Researcher: The target is a DCL family protein, with this sequence: MARRQDIVIGSEVFTTQAEARARFRSILYKYRLGETIDAADAQFMTLALQRHPEAATKIGSGIQSFQVRAADFGTRCFWVNRVDGTSEKFSFNACYKPASNK

The starting nanobody is: QVQLVESGGGLVQAGGSLRLSCAASGRTFSKYVTGWFRRAPGKEREFVATIGLSDGGEFYTDSVKGRFTISRDHAKNTVSLQMNSLRPEDTAVYYCAAWESDIKTAIPELYKYWGQGTRVTVSA

The two are predicted to dock like this:
């Protein structure tokens, strides 16, 4: 019996938030800065982004690709590149955490 | 479990029109985001157009915007691509693709189902 706190993204099941976070970080640090995320990871990222509280706004016109870019303090951030040529960063933490406490 | 078949390709002179059709069997298109992709001779597959579900819109790559129209026909269970003002650079094999999702995407790897393609040749 899956526990109620299980996080399901596509076919992947995470039993803790820490496991889900580790999965996202493994993708985040797999690529060079500015590199486009490959097809298998882009499929996972698409399914994950649907869980984001602002998914509709982040996805916008549709998903062209995902990219890893430099962020503040030497960190990295995911970016969605839209089919209309616009782009936006998003927090992967929002993709596995509960939508709202209240 | 879903099979896609494209039709409507052929030879046309520049400035002409063609209408491509993509028929689905096994399941209806109503739950599938559908897209058209094309592969020109010697080039990689590129995104052409996508159409969302009932509340989704259509999106087109810049080079076809204003000339091509993607549409659904629920009664016939088809998605069509009306191609007007055709140019020689539109010459390609055109592929219909679909996946069960509410997300429009230009990422061909996200589409699970693909047709075999229909050839469009636009002569000068």
């Amino acid at each position: 019996m899956a526990r109620r706190q299980d996080i399901v993204i596509g076919s992947e099941v995470f039993t803790t938030q820490a496991e889900a976070r580790a999965r996202f970080r493994s993708i985040l640090y797999k690529y060079r800065l500015g590199e486009t995320i490959d097809a298998a990871d882009a499929q996972f990222m698409t399914l994950a982004l649907q869980r984001h509280p602002e998914a509709a706004t982040k996805i916008g016109s549709g998903i062209q690709s995902f990219q890893v870019r430099a962020a503040d303090f030497g960190t990295r951030c995911f970016w969605v590149n839209r089919v209309d040529g616009t782009s936006e960063k998003f927090s992967f933490n929002a993709c596995y955490k509960p939508a709202s406490n209240k | 479990q879903v099979q896609l078949v494209e039709s409507g390709g052929g030879l046309v002179q520049a400035g002409g029109s063609l209408r491509l059709s993509c028929a689905a069997s096994g399941r209806t298109f109503s739950k599938y985001v559908t897209g058209w992709f094309r592969r020109a001779p010697g080039k990689e597959r590129e995104f052409v157009a996508t159409i969302g579900l009932s509340d989704g819109g259509e999106f087109y790559t810049d080079s076809v915007k204003g000339r091509f129209t993607i549409s659904r026909d629920h009664a016939k269970n088809t998605v069509s691509l009306q191609m007007n003002s055709l140019r020689p650079e539109d010459t390609a094999v055109y592929y219909c693709a679909a996946w069960e999702s509410d997300i429009k995407t230009a990422i061909p790897e996200l589409y699970k189902y693909w047709g075999q393609g229909t050839r469009v040749t636009v002569s000068a």

Where do they meet?

Modeller: Mostly at the binder's CDR3 loop. It lies against the target's helical residues Ala39, Gln43, Thr46, Gln50 and Ile59, and forms backbone hydrogen bonds with a target strand at Ile63. In CDR2, binder Phe59 rests on target Val83 and Asp84. Numbering is sequential along each chain, not an antibody scheme. All structures and binding changes here are computed predictions, not observations.

Researcher: With Y32D+T105I+A106T, would you call the result a stronger or weaker binder?

Modeller: Much weaker, by prediction. In the starting binder, Thr105 and Ala106 both hydrogen-bond to the backbone of target Ile63, while Tyr32 in CDR1 has no stable contact. The variant has no reliable pose. Branching at 106 might crowd the strand pairing, but this round cannot separate the substitutions.

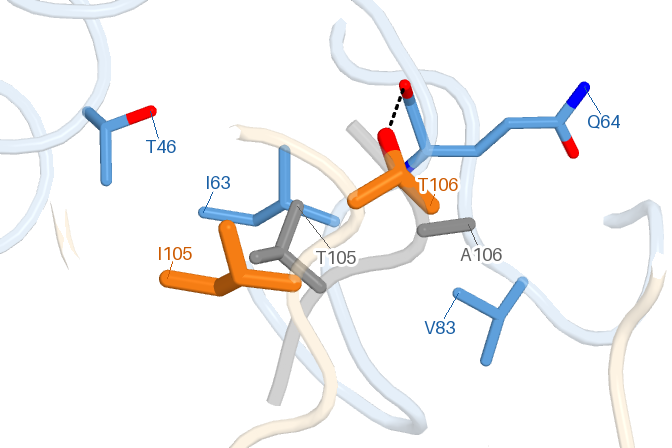
A106T and T105I, with old side chains gray and new ones orange, beside target Thr46, Ile63, Gln64 and Val83 in blue. Each close-up shows one of several predicted models, with close polar atoms joined by dashes; only those that persist from model to model count as bonds in the text.

Researcher: Tell me whether I107T affects binding.

Modeller: It seems to: predicted binding weakens sharply. Binder Ile107 lies against Gln64 and Ser65 of the target, and with threonine the complex cannot be placed confidently. Threonine keeps the branching but is smaller and polar, so it may give up nonpolar contact without gaining anything.

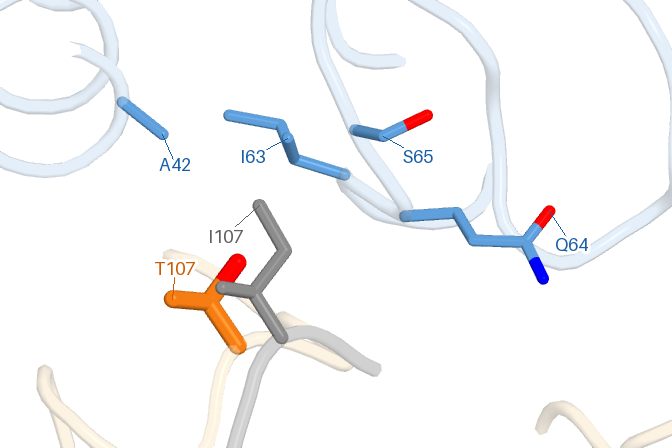
I107T beside target Ala42, Ile63, Gln64 and Ser65.

Researcher: So if I introduce F59L+T105S+I107E, does binding go down?

Modeller: Yes, it is predicted to drop steeply. The binder loses its aromatic ring against target Val83 and Asp84, keeps a hydroxyl at 105, and gains a charge beside target Gln64. No dependable pose emerges. Burying glutamate could be costly, though its share is not isolated.

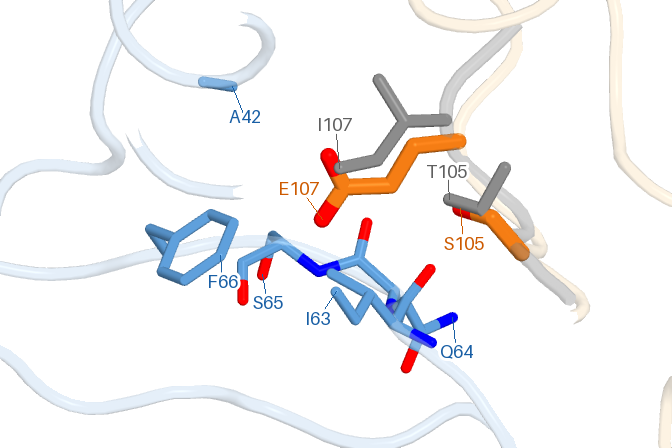
I107E and T105S overlaid on the earlier pose, near target Ile63, Gln64 and Ser65.

Researcher: Can I order I103G+K104L+L110N without worrying about losing binding?

Modeller: No, expect a large loss, so the start remains the current lead. Binder Ile103 contacts target Thr46, Gln50, Ile59 and Ile63. Binder Lys104 pairs with the target strand, and binder Leu110 covers target Gln43 and Thr46. The variant's pose is unresolved, plausibly because so much hydrophobic surface goes at 103 and 110.

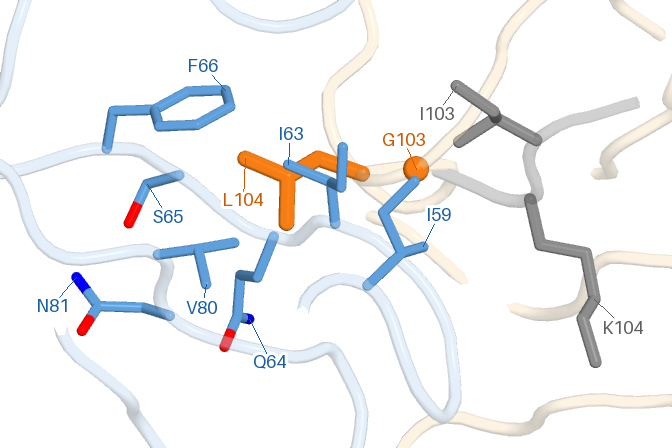
I103G and K104L overlaid on the earlier pose, near target Ile59, Ile63 and Gln64.

Researcher: Characterise the effect of Y32G+G57Y+T105M on binding.

Modeller: Favourable: predicted binding improves, and this becomes the current lead. Binder position 32 still has no stable contact, and the new CDR2 tyrosine only grazes target Ser61. Methionine at 105 trades the hydrogen bond for light contact with target Thr46 and Ile63, while binder Ile103 and Ala106 lose some packing. These contacts do not explain the gain, and no single substitution can take the credit.

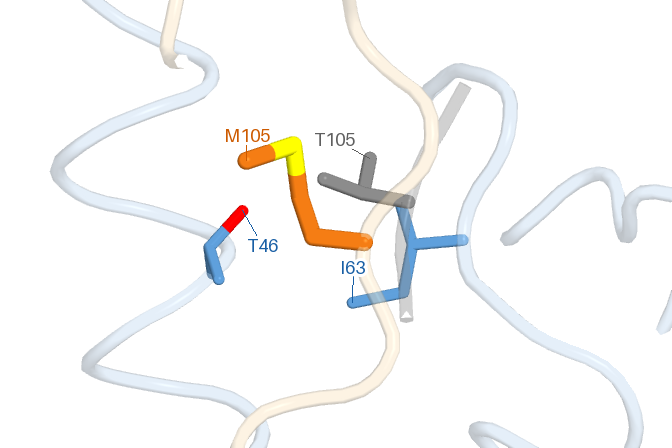
T105M beside target Thr46 and Ile63.

Researcher: Would I103L+K104L+A106L make that lead stronger or weaker?

Modeller: Far weaker in the prediction. Binder Ile103 sits against target Thr46 and Gln50, while binder Lys104 and Ala106 pair with the backbone of target Ile63. The variant has no trustworthy placement. The leucines may fit this stretch poorly despite being hydrophobic.

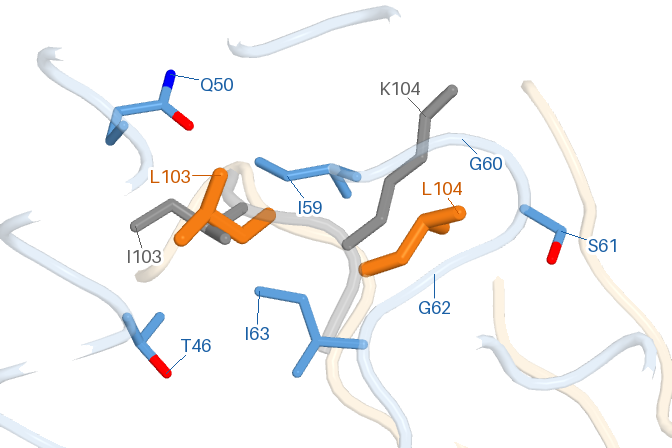
I103L and K104L overlaid on the earlier pose, near target Thr46, Gln50 and Ile63.

Researcher: Tell me whether F59Y changes how the binder holds the target.

Modeller: It seems to: modelled binding weakens. Binder Phe59 rests on target Val83. Tyrosine keeps that contact, reaches target Ser61 and Asp84, and hydrogen-bonds to the backbone of Val83 and Asp84. The added contacts do not account for a loss, though stripping water from the hydroxyl may cost more than the bonds return.

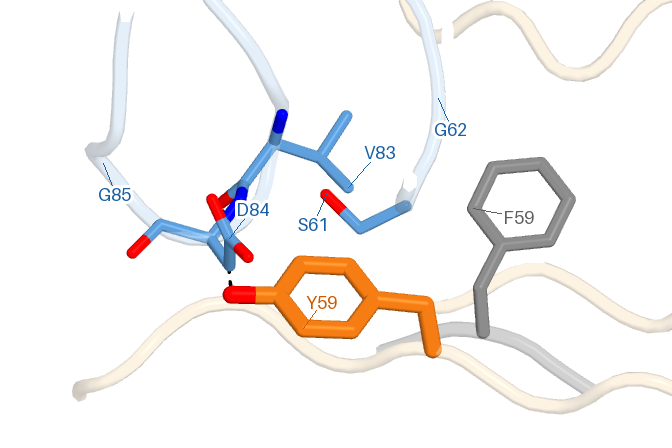
F59Y beside target Ser61, Val83 and Asp84.

Researcher: If I introduce I107L, does binding go down?

Modeller: Yes, the predicted drop is large. Binder Ile107 now lies against target Ile63 and Gln64, and leucine leaves the pose undetermined. The two side chains match in size but branch differently, which suggests that shape matters beside this strand.

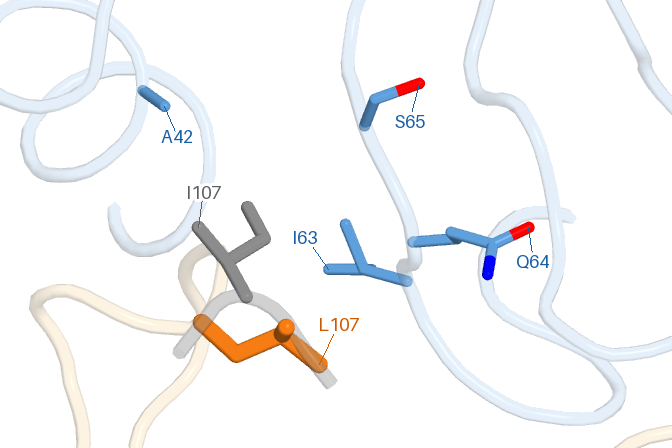
I107L overlaid on the earlier pose, near target Ile63 and Gln64.

Researcher: Can I order I107G without risking binding?

Modeller: Yes, binding is predicted to improve greatly, and I107G joins the current lead. Side-chain packing on target Ile63 and Gln64 gives way to a backbone hydrogen bond with Ile63. Binder Trp99 gains hydrogen bonds to target Gln43 and Thr46, although binder Phe47 leaves target Val83 and binder Leu110 leaves target Gln43. Glycine's flexibility and missing side chain may let the loop settle against the strand. Smaller is not simply better, though, given how threonine fares.

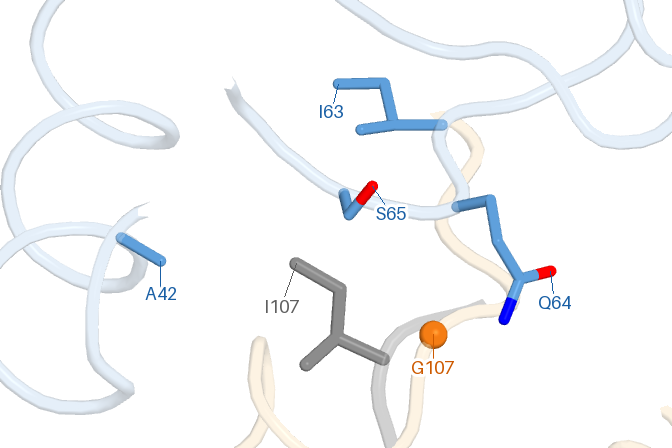
I107G beside target Ala42, Ile63, Gln64 and Ser65.

Researcher: Characterise the effect of F59S+S101D+I103Y.

Modeller: Strongly unfavourable: predicted binding suffers. In the current lead, Phe59 covers target Gly62 and Val83, binder Ser101 hydrogen-bonds to target Thr46, and binder Ile103 nestles among target Thr46, Gln50, Ile59 and Ile63. With no credible pose for the variant, the lost ring, added charge and extra bulk all remain possible causes.

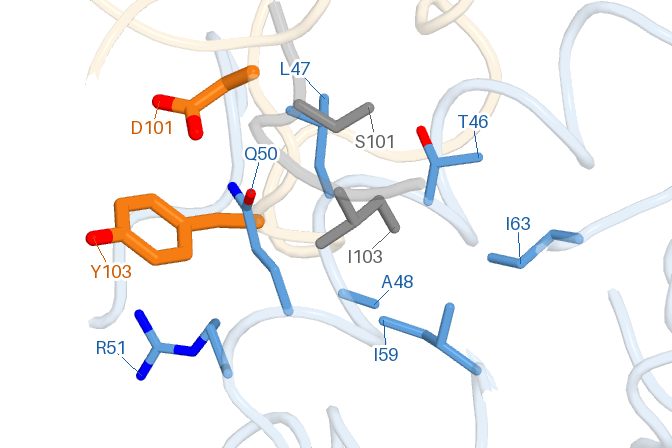
I103Y and S101D overlaid on the earlier pose, near target Thr46, Leu47, Gln50 and Ile59.

Researcher: Would you call F59N+S101N+E109S a stronger or weaker binder?

Modeller: Much weaker, as modelled. Binder Asn59 only brushes target Val83, and binder Asn101 keeps contact with target Leu47 but loses the bond to target Thr46. Binder Trp99 also loses its hydrogen bonds. Serine at 109 preserves glutamate's contacts with target Ala39 and Gln43, so the other substitutions look likelier causes, though neither is isolated.

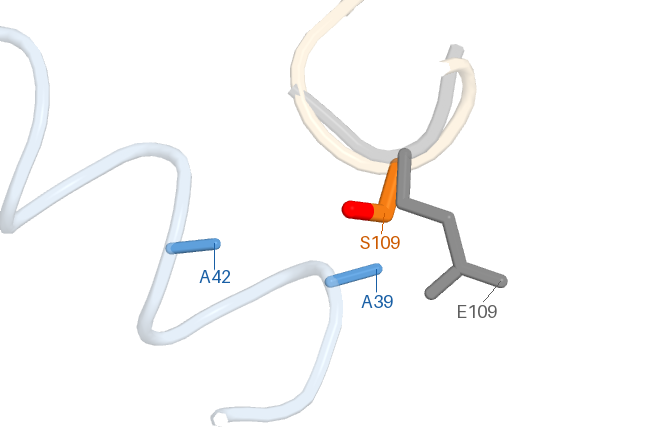
E109S beside target Ala39 and Ala42.

Researcher: Tell me whether L110N alone affects binding.

Modeller: It seems to: computed binding falls a long way. Binder Leu110 sits against target Thr46, Ile63 and Phe66, a largely nonpolar patch. Asparagine yields no reliable pose, probably because its amide is a poor match for that surface.

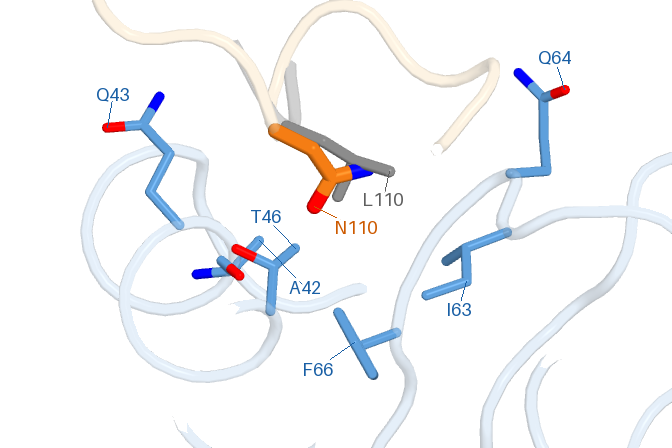
L110N overlaid on the earlier pose, near target Thr46, Ile63 and Phe66.

Researcher: So with W99I, does binding go down?

Modeller: Yes, heavily in the prediction. Binder Trp99 lies across target Gln43 and Leu47, hydrogen-bonding to the Gln43 backbone and to target Thr46. Isoleucine offers neither the broad ring nor a side-chain donor, which may be why the variant cannot be placed with confidence.

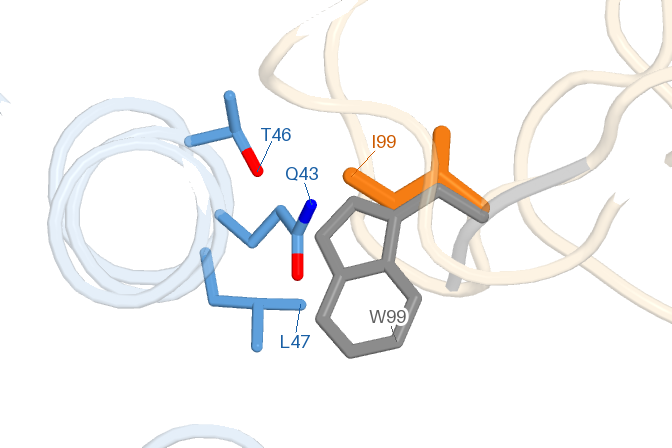
W99I overlaid on the earlier pose, near target Gln43, Thr46 and Leu47.

Researcher: Can I order E100L+K104L+Y111Q and count on keeping binding?

Modeller: No, a steep drop is expected. Binder Glu100 only skims target Gly10 and Leu47, while binder Lys104 and Tyr111 bond through their backbones to target Ile63 and Gln43, respectively. Such bonds could survive substitution, yet the pose becomes uncertain. The side chains may help shape the loop, but the contacts leave the cause open.

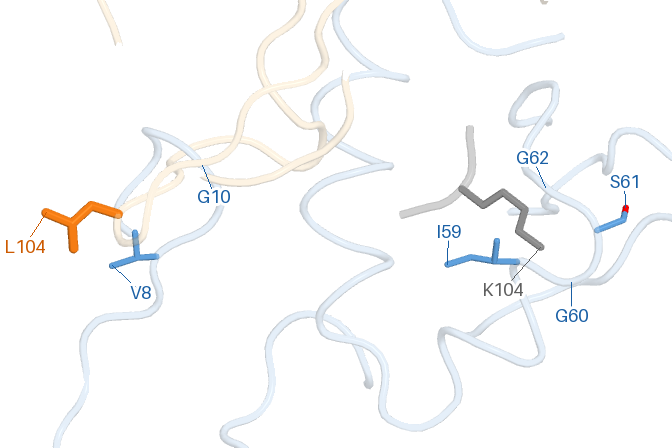
K104L overlaid on the earlier pose, near target Gly10, Ser61 and Gly62.

Researcher: Characterise what A106V+G107F+Y111I does to binding.

Modeller: Very unfavourable: modelled binding suffers badly. Binder Ala106 and Gly107 both pair with the backbone of target Ile63, and binder Tyr111 bonds to target Gln43. No convincing pose remains. Bulk at 106 and 107 could push the backbones apart, although the change at 111 may contribute.

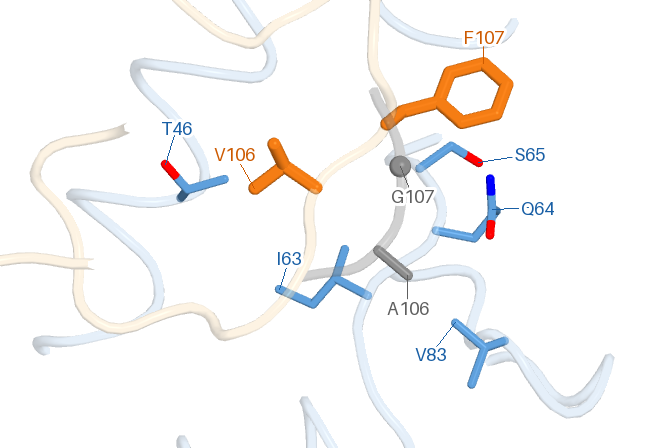
G107F and A106V overlaid on the earlier pose, near target Ile63, Gln64 and Val83.

Researcher: If S101Y were made, would the binder be stronger or weaker?

Modeller: Far weaker, by prediction. Binder Ser101 touches target Thr46 and Leu47 and hydrogen-bonds to the former. Tyrosine keeps only the Leu47 contact. Binder Trp99 loses its hydrogen bonds too, as does binder Asp102 with target Gln50, despite some new packing elsewhere. The ring seems to displace the loop where a small hydroxyl fits.

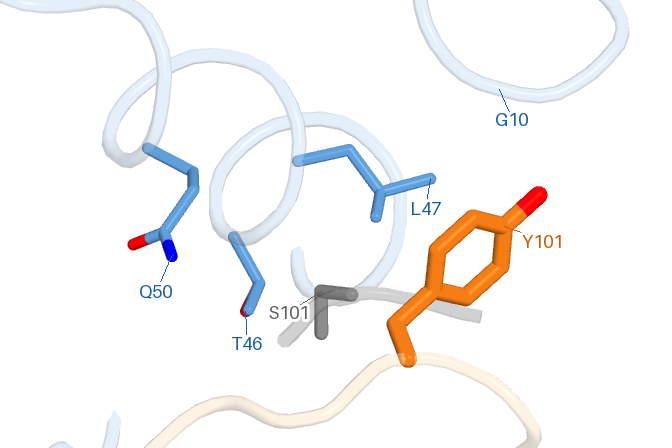
S101Y beside target Gly10, Thr46, Leu47 and Gln50.

Researcher: Tell me whether W99R+K104L+L110N affects binding.

Modeller: It seems to: predicted binding weakens severely, and the pose is unresolved. The binder loses tryptophan against target Gln43 and Leu47, lysine against target Gly62, and leucine against target Ile63 and Phe66. L110N is very damaging alone, so this round says little about its companions.

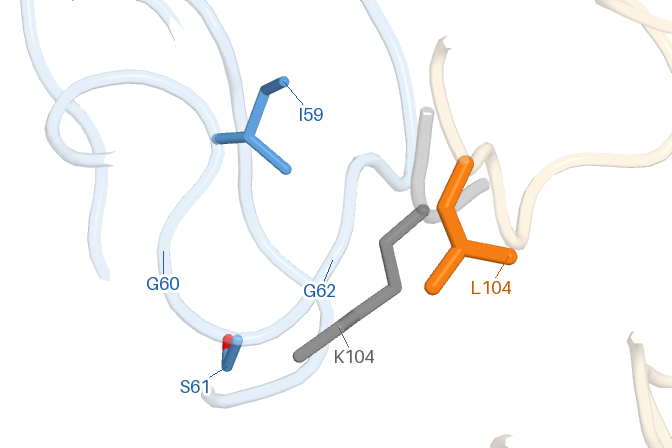
K104L overlaid on the earlier pose, near target Ile59, Gly60, Ser61 and Gly62.

Researcher: If I introduce L110S, does binding go down?

Modeller: Yes, a large drop is predicted. Serine is short and polar, and probably cannot cover target Thr46, Ile63 and Phe66 as binder Leu110 does. As with asparagine, there is no dependable pose, suggesting that this position needs hydrophobic bulk.

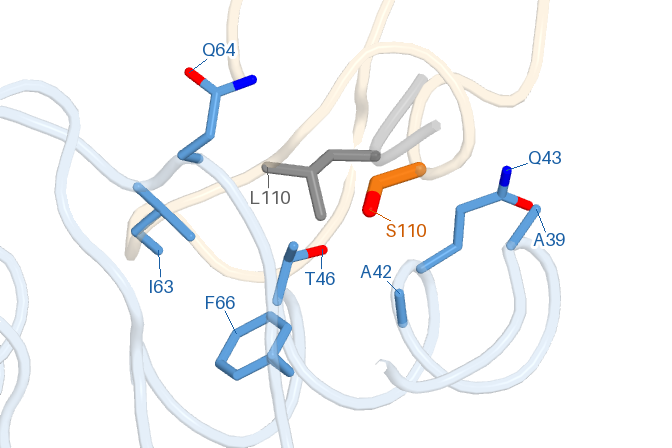
L110S overlaid on the earlier pose, near target Thr46, Ile63 and Phe66.

Researcher: Can I order K104Y without worrying about losing binding?

Modeller: No, binding is expected to drop. Tyrosine keeps the lysine's contact with target Gly62 and backbone bond to target Ile63, and also reaches target Ser61. Meanwhile, binder Ser101 shifts its hydrogen bond to the backbone of target Thr46 and leaves target Leu47. That disturbance may outweigh the extra contact.

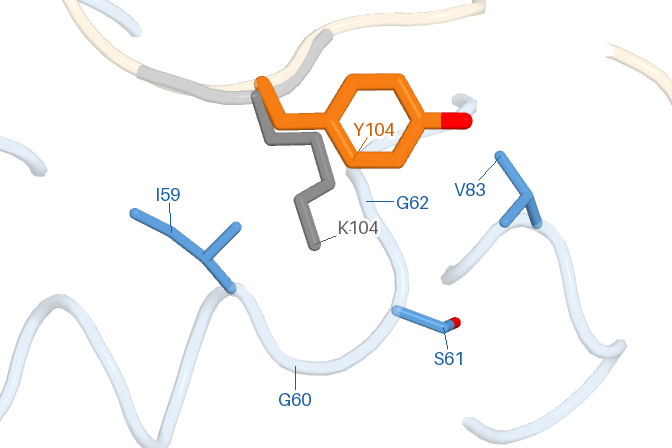
K104Y beside target Ser61, Gly62 and Val83.

Researcher: Which design ranks highest overall?

Modeller: The one carrying Y32G+G57Y+T105M+I107G. It has a confidently modelled interface and is predicted to bind far better than the start. Its sequence is: QVQLVESGGGLVQAGGSLRLSCAASGRTFSKGVTGWFRRAPGKEREFVATIGLSDGYEFYTDSVKGRFTISRDHAKNTVSLQMNSLRPEDTAVYYCAAWESDIKMAGPELYKYWGQGTRVTVSA

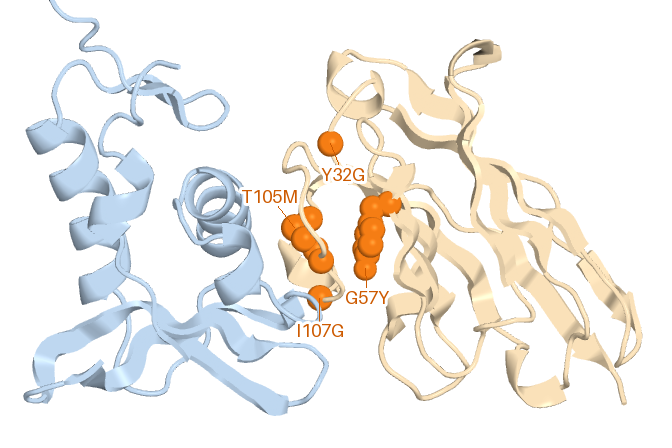
The whole final complex, with the target pale blue, the binder pale orange and side chains that differ from the start as orange spheres.

Researcher: What does this target want from a binder?

Modeller: The predictions favour a CDR3 whose backbone pairs with target Ile63 through binder positions 104, 106 and 107, with glycine the best residue tried at 107. Against the helical surface, they favour tryptophan at binder 99 for packing and hydrogen bonding, and a small hydroxyl at 101 for target Thr46. Binder Leu110 supplies hydrophobic cover for target Ile63 and Phe66. Binder Ile103 and Ala106 also look worth keeping, although they change only in combinations, and the benefit of Gly32, Tyr57 and Met105 likewise belongs to the group.

They disfavour polar residues at binder 110, bulk at 101, isoleucine at 99, and threonine or leucine at 107. They also prefer binder Phe59 and Lys104 to tyrosine, which at either position touches more of the target yet is predicted to bind less well.